# Shaping a minibinder for a Streptomyces ASCH domain protein

Our target is an ASCH domain-containing protein from Streptomyces. The site combines short helical stretches with neighbouring loops.

Here is the target: MRKPTVSEPYPVRALTLWQPHASAVAVLGKDIENRGWPPSSFSGGLILVHAGLDTDQAALRQVPRDLELPRGAVVAIARITGAHTDCDGRCSPWADRDSTWHWELSDAVQLPTPVTEVKGRQRLWVPDDPLRRRVAAALPQNAACLASHLRKEPSASTAALPAAPETVIRPARSSACPSTPTK

And here is our starting design, a 63-residue helical minibinder: MEELKAELKRQAETDPDIKQFYDLMLRLLAKGYSEDAVKNIQFYLMSKNNPEALKNLEKYFPR

Predicted complex (target, then binder):
């Protein structure tokens, strides 16, 4: 899919993660999301890091006990800059060897106050205008450009989906593409 | 922790994978996380994602 002809900001999606992985993106430097599937055609876009209702208990035991673990909430914004396979976990401490795809995350900005009461969806889902405005209002002062971007970005969901995939890309935490949200 | 930190620094000079763990450790310590918390995160990530790194460091992670 071609980008719009106007200088458009990159698209915005949301990604639902189990805790503590959402908080790990927000504050622990998690820069790889492990998935069995690529992030589809989504590339270079922003994601709202949404903490779902589920917990990865093994990971929970290993994070700081005082780490905030909001649930049903957007806790951060990050960017998906790419995805790759066949790195044998060498791309990051956060990359496992069991997942086919490592989604590259960067530029995480924690929300000082999470945006709560947010219902998650499978895969990379499209946040509606009210959610984008709530998140923009919750961003820290040093992220004003990002907040302005969220207020202006028209929902790409009015298009059924963005363009056909580039060579090596797949969305969603989604192994959630079945009936359950992903880890 | 000082022994683990020194060993990670030493191995990071020649091993890019270890350098990633060393750099993460420094970032978490700089954010104010306790040494025990950072050590637990390192053990978890190595156990899950790079067990070969853990084999070379296992004496620093008594359990």
């Amino acid at each position: 899919m071609r980008k719009p002809t106007v200088s458009e900001p990159y698209p915005v999606r949301a990604l639902t993660l189990w805790q503590p992985h959402a908080s790990a993106v927000a504050v622990l430097g998690k820069d790889i999301e492990n998935r069995g599937w690529p992030p589809s055609s989504f590339s270079g876009g922003l994601i709202l890091v949404h903490a779902g209702l589920d917990t990865d208990q093994a990971a929970l035991r290993q994070v700081p006990r005082d780490l905030e673990l909001p649930r049903g909430a957007v806790v951060a914004i990050a960017r998906i800059t790419g995805a790759h396979t066949d790195c044998d976990g060498r791309c990051s401490p956060w990359a496992d060897r069991d997942s086919t795809w490592h989604w590259e995350l960067s530029d995480a900005v924690q929300l000082p106050t999470p945006v709560t009461e947010v219902k998650g969806r499978q895969r990379l889902w499209v946040p509606d205008d009210p959610l984008r405005r709530r998140v923009a209002a919750a961003l820290p002062q040093n992220a004003a450009c990002l907040a302005s971007h969220l207020r202006k970005e028209p929902s790409a969901s009015t298009a059924a989906l963005p363009a056909a995939p580039e060579t090596v890309i797949r969305p969603a935490r989604s192994s959630a593409c079945p009936s359950t949200p992903t880890k | 922790m000082e022994e683990l930190k020194a060993e990670l620094k030493r191995q990071a000079e020649t091993d890019p994978d270890i350098k990633q763990f060393y750099d993460l450790m420094l970032r978490l310590l700089a954010k104010g996380y306790s040494e025990d918390a950072v050590k637990n995160i390192q053990f978890y990530l190595m156990s899950k994602n790079n067990p070969e790194a853990l084999k070379n460091l296992e004496k620093y992670f008594p359990r």

The target offers a nonpolar patch around L28 and P64, and a loop from D88 to R97, with P93 and W94 between charged residues. Every structure and binding effect here is computed, not measured. Each round makes swaps in the binder and compares the result with the best design so far.

## F21L

We begin in the binder's second helix, where F21 rests on target P93. Under F21L, predicted binding is much worse. No reliable complex emerges, perhaps because leucine lacks a flat ring to lay against proline.

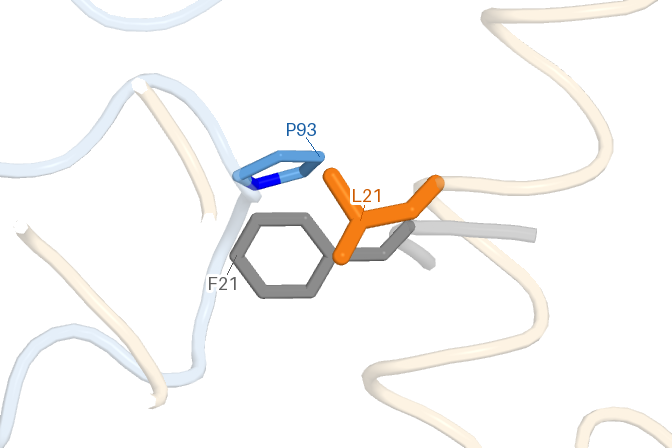
F21L near P93, with the old side chain gray, the new one orange and target residues blue. In every panel, a dashed line is a polar contact in that particular model; the description keeps to bonds found in a majority of the models.

## L45I+N49P

In the third helix, L45 contacts target P93 and W94, while N49 hydrogen-bonds to P93's backbone and touches A95 and D96. With L45I+N49P applied, binding is expected to be greatly reduced, and the placement becomes uncertain. Proline cannot donate that bond and may distort the helix, though either swap could be responsible.

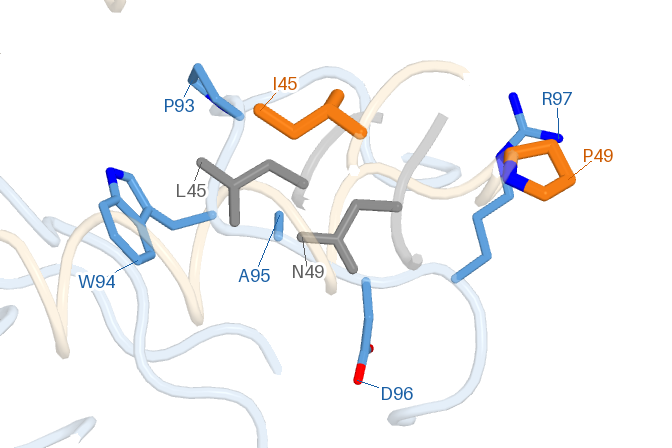
L45I+N49P on the earlier pose, beside target P93 through R97.

## Q20I+F21H

Q20 hydrogen-bonds to the target backbone at R90, C91 and S92, and lies against S92 and P93. F21 also touches P93. The pair is predicted to stabilize the complex, so we keep it. I20 retains the packing without the hydrogen bonds, and H21 keeps a ring on P93. Binder N49 trades its packing on A95 and D96 for P93, and gains bonds to S92 and R97. The loop may simply seat better, but we cannot divide the credit here.

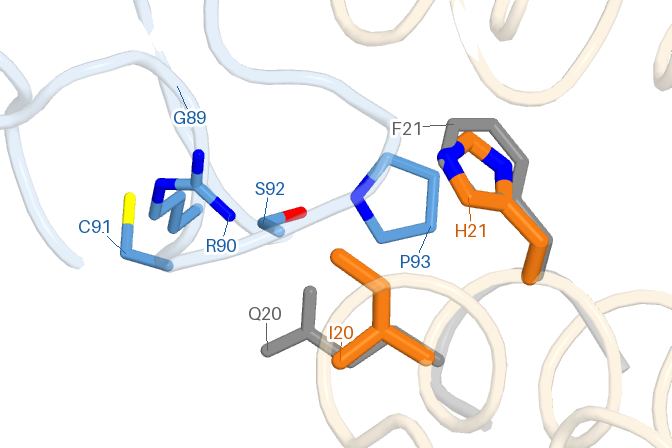
Q20I+F21H beside target G89 through P93.

## Y44W

Binder Y44 sits against target A59 and Q62. For Y44W, computed binding is higher, and we carry it forward. Tryptophan keeps those neighbours and also reaches the target's H21, V63 and W94, while binder N49 gains a bond to G89's backbone. The larger ring probably fills space that tyrosine leaves open.

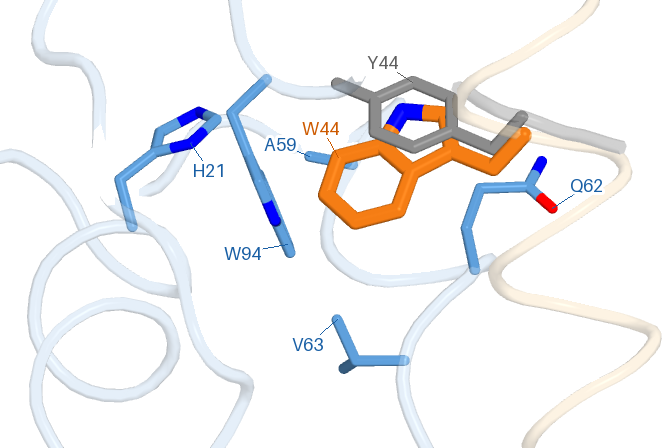
Y44W among target H21, A59, Q62, V63 and W94.

## A37L

Binder A37 touches target P64. Under A37L, modelled binding is far worse, with no dependable arrangement of the partners. The helix likely passes too close to P64 to accommodate leucine.

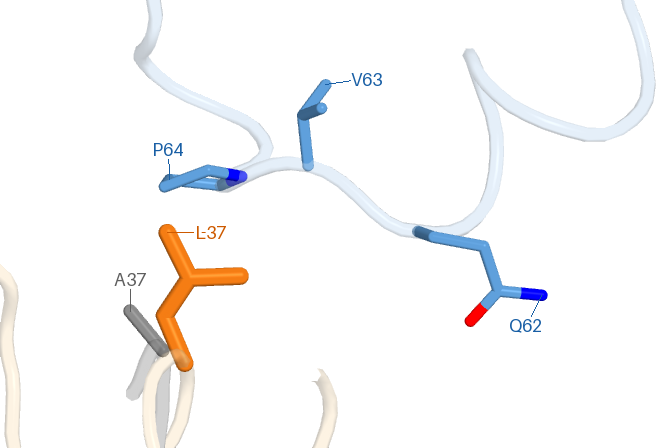
A37L on the earlier pose, near target Q62, V63 and P64.

## I20W+K31W

I20 lies on target S92 and P93, whereas K31 only grazes target V27. With both swaps applied, predicted binding is sharply reduced, and the binder finds no clear position. Tryptophan may crowd the loop at position 20, but K31W could contribute too.

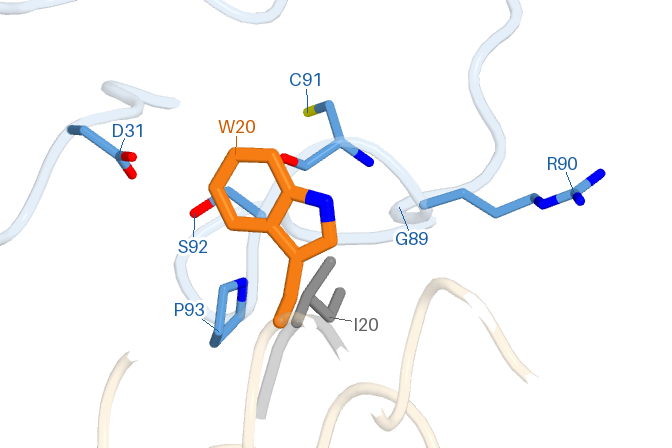
I20W on the earlier pose, near target D31 and G89 through P93.

## D17E

Binder D17 leans on target R90 and forms a salt bridge with it. D17E leaves the predicted complex about as stable as before. Glutamate makes the same contacts, so its extra length seems to add little. We stay with D17.

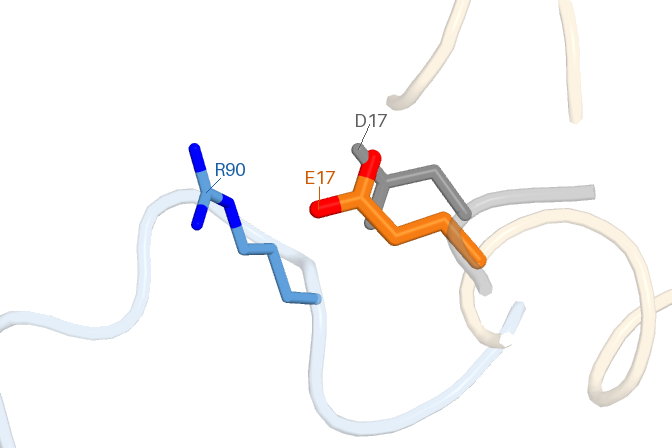
D17E beside target R90.

## L45Y

We return to L45, which nestles against target P93 and W94. For L45Y, expected binding is much lower, and no convincing complex forms. A long, rigid ring with a hydroxyl probably fits this nonpolar space poorly.

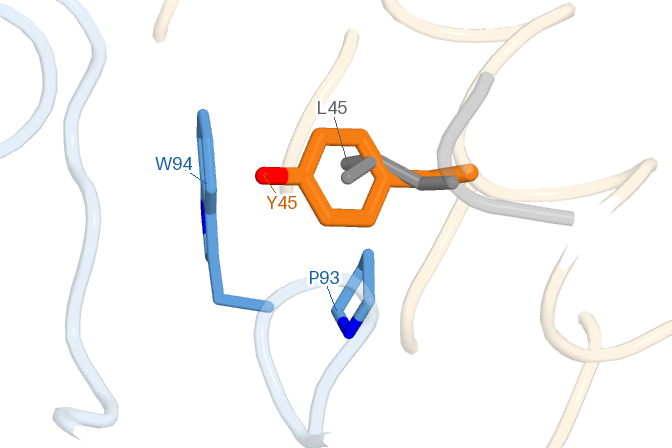
L45Y beside target P93 and W94.

## H21L+Y33K

Binder H21 touches target P93. Y33, in a binder loop, covers target L28 and P64 and hydrogen-bonds to V27's backbone. Under these swaps, predicted binding is far worse, and the pose is unreliable. Both remove rings from nonpolar contacts. Leucine at 21 fares badly in our first round too, so we cannot single out the lysine.

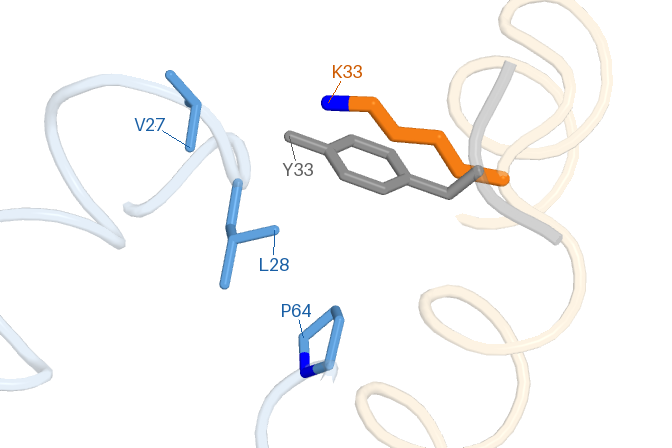
Y33K on the earlier pose, near target V27, L28 and P64.

## L28I

The binder's L28 meets the target's own L28. With L28I applied, computed binding is greatly reduced, leaving no trustworthy placement. Isoleucine is equally large but branches nearer the backbone, so shape probably matters here beyond greasiness.

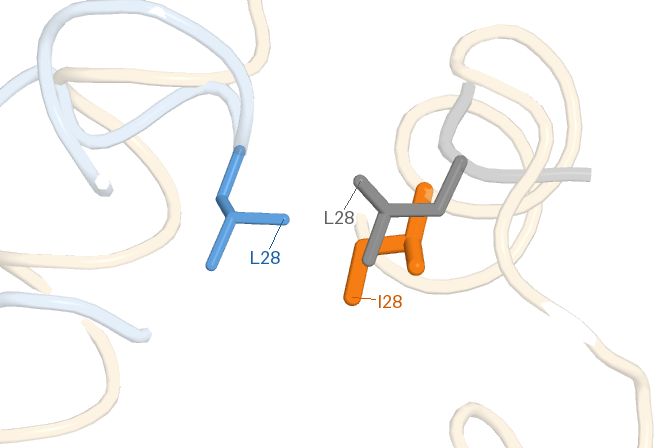
Binder L28I on the earlier pose, facing target L28.

## L28D+L45Y

These binder leucines touch separate places: L28 meets target L28, and L45 meets P93 and W94. The combination is predicted to destabilize the complex severely, with no settled pose. A charge against leucine should be costly, but L45Y alone already does this much damage.

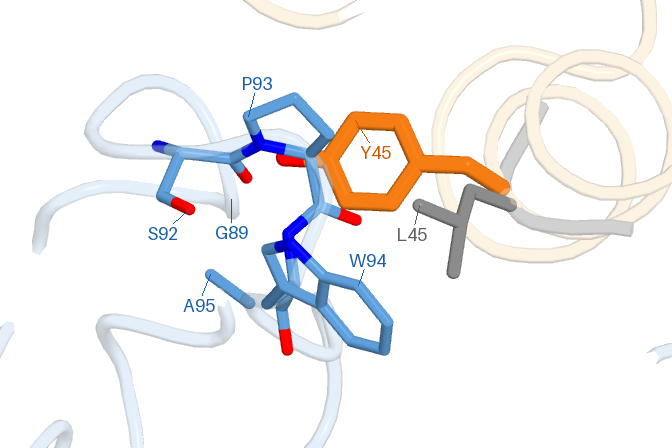
L45Y on the earlier pose, near target G89 and S92 through A95.

## I20Q

I20 rests on target S92 and P93, and this swap restores the starting glutamine. For I20Q, modelled binding is much lower. Q20 keeps the packing and bonds to the backbone of R90 and C91, yet binder N49 loses its bonds to G89 and S92. This suggests that isoleucine lets the loop settle against N49, and that a new hydrogen bond can cost others nearby.

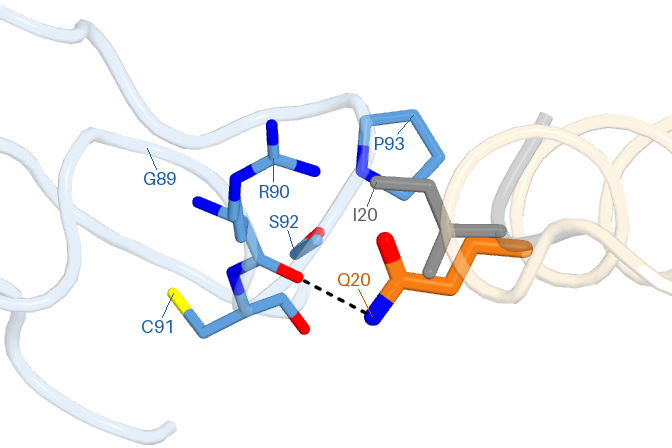
I20Q beside target G89 through P93.

## W44Y+N49D

W44 touches target H21, A59, Q62, V63 and W94, while N49 bonds to the backbone of G89, S92 and A95. Under this pair, predicted binding is far worse, and no credible pose remains. Tyrosine is workable in earlier designs, which casts suspicion on aspartate, since it cannot donate hydrogen bonds to backbone carbonyls. Still, its effect is not isolated.

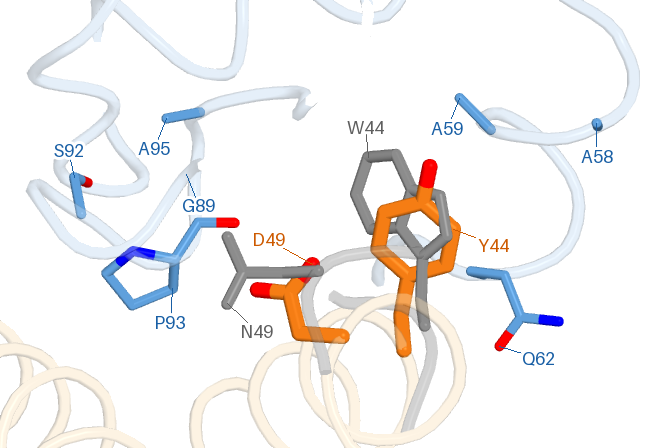
W44Y+N49D near target A58, A59, Q62, G89, S92, P93 and A95.

## D17R

Now we reverse the charge of D17, the salt-bridge partner of target R90. With D17R applied, binding is expected to be enhanced, and this becomes the best design so far. Arginine still lies against R90, but forms a salt bridge with target D88 and a hydrogen bond to its backbone. That reach apparently outweighs the nearby positive charges of R90 and R97.

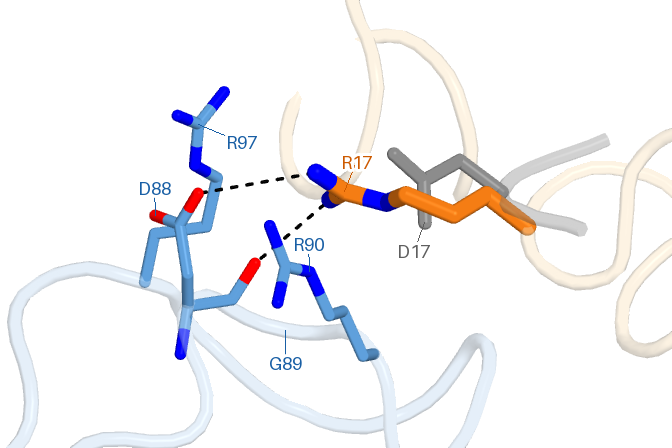
D17R among target D88, G89, R90 and R97.

## I41Q+L45I

Binder I41 contacts target L28 and P64, and L45 contacts P93 and W94. The pair destabilizes the predicted complex, so we leave it behind. Q41 moves to target Q62 and V63, bonding to Q62's backbone, while I45 keeps its neighbours and adds Q62. Binder R27, K31 and Y33 gain peripheral contacts, but A37 leaves P64, and R17 and Y33 lose their bonds to the target backbone. Uncovering the nonpolar patch may be the cost, though the swaps are not separated.

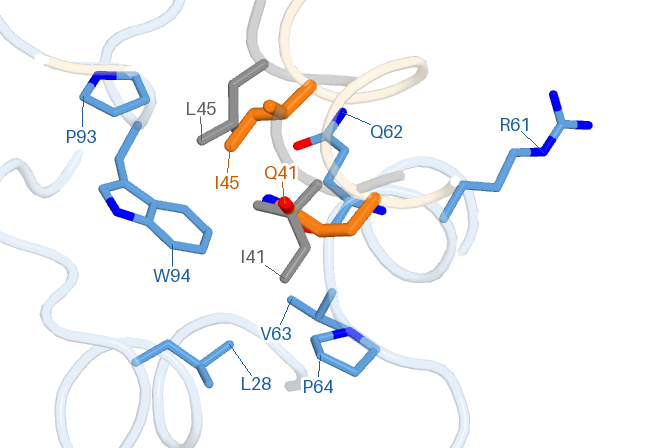
I41Q+L45I near target L28, R61 through P64, P93 and W94.

## L28I+L45Q

Again we take binder L28, on target L28, and L45, on P93 and W94. For this pair, computed binding is far lower, without a reliable complex. Glutamine may be too polar for its surroundings, but L28I alone could explain the loss.

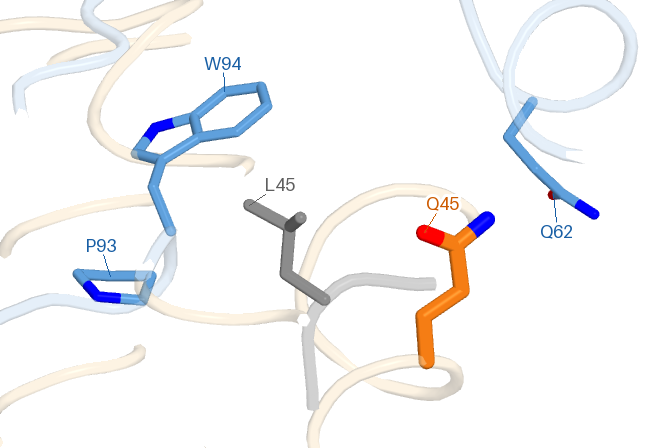
L45Q on the earlier pose, near target Q62, P93 and W94.

## Y33P+P51A

Y33 spans target L28 and P64 and bonds to V27's backbone, while P51 only brushes target R97. Under these swaps, predicted binding is much worse, and the binder's position is unresolved. Losing tyrosine's ring and hydrogen bond is the likelier cause, although P51A could also alter the fold.

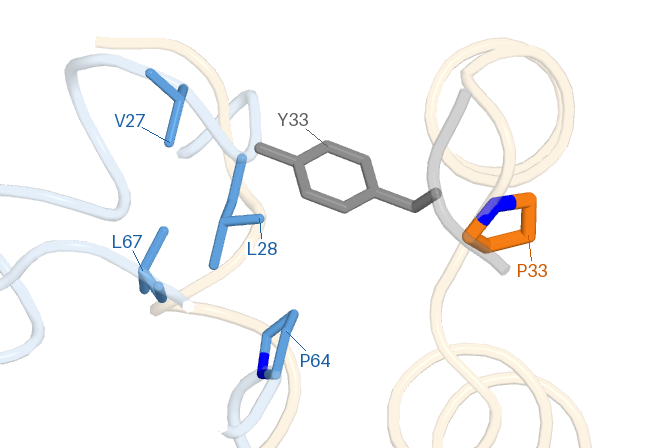
Y33P on the earlier pose, near target V27, L28, P64 and L67.

## What this target asks of a binder

The best design overall carries D17R+Q20I+F21H+Y44W. Its modelled interface is confident, and its predicted binding is far better than the starting design's.

Its sequence is: MEELKAELKRQAETDPRIKIHYDLMLRLLAKGYSEDAVKNIQFWLMSKNNPEALKNLEKYFPR

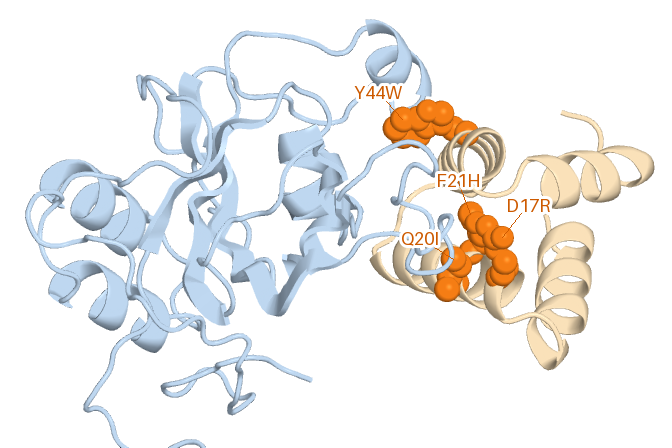
The final complex, with the target pale blue, the binder pale orange and changed side chains as orange spheres.

Around target P93 and W94, the predictions favor close packing from the binder: isoleucine at 20, a ring at 21, and leucines at 24 and 45. Tryptophan at 44 extends that surface toward target A59, Q62 and V63. Against target L28 and P64, they favor leucine at 28 and a small alanine at 37. Tyrosine at 33 and isoleucine at 41 also look worth keeping, though both are changed only in pairs.

The favored polar contacts follow the target's loop: binder R17 reaches D88, and N49 bonds to the backbone of G89, S92 and A95. Binder K48 pairs with target D96, although neither it nor L24 is ever varied.

The predictions argue against glutamine at 20, leucine at 21, isoleucine at 28, and extra bulk at 37 or 45. Overall, they favor side chains shaped to the nonpolar surfaces, with hydrogen bonds that leave that fit undisturbed.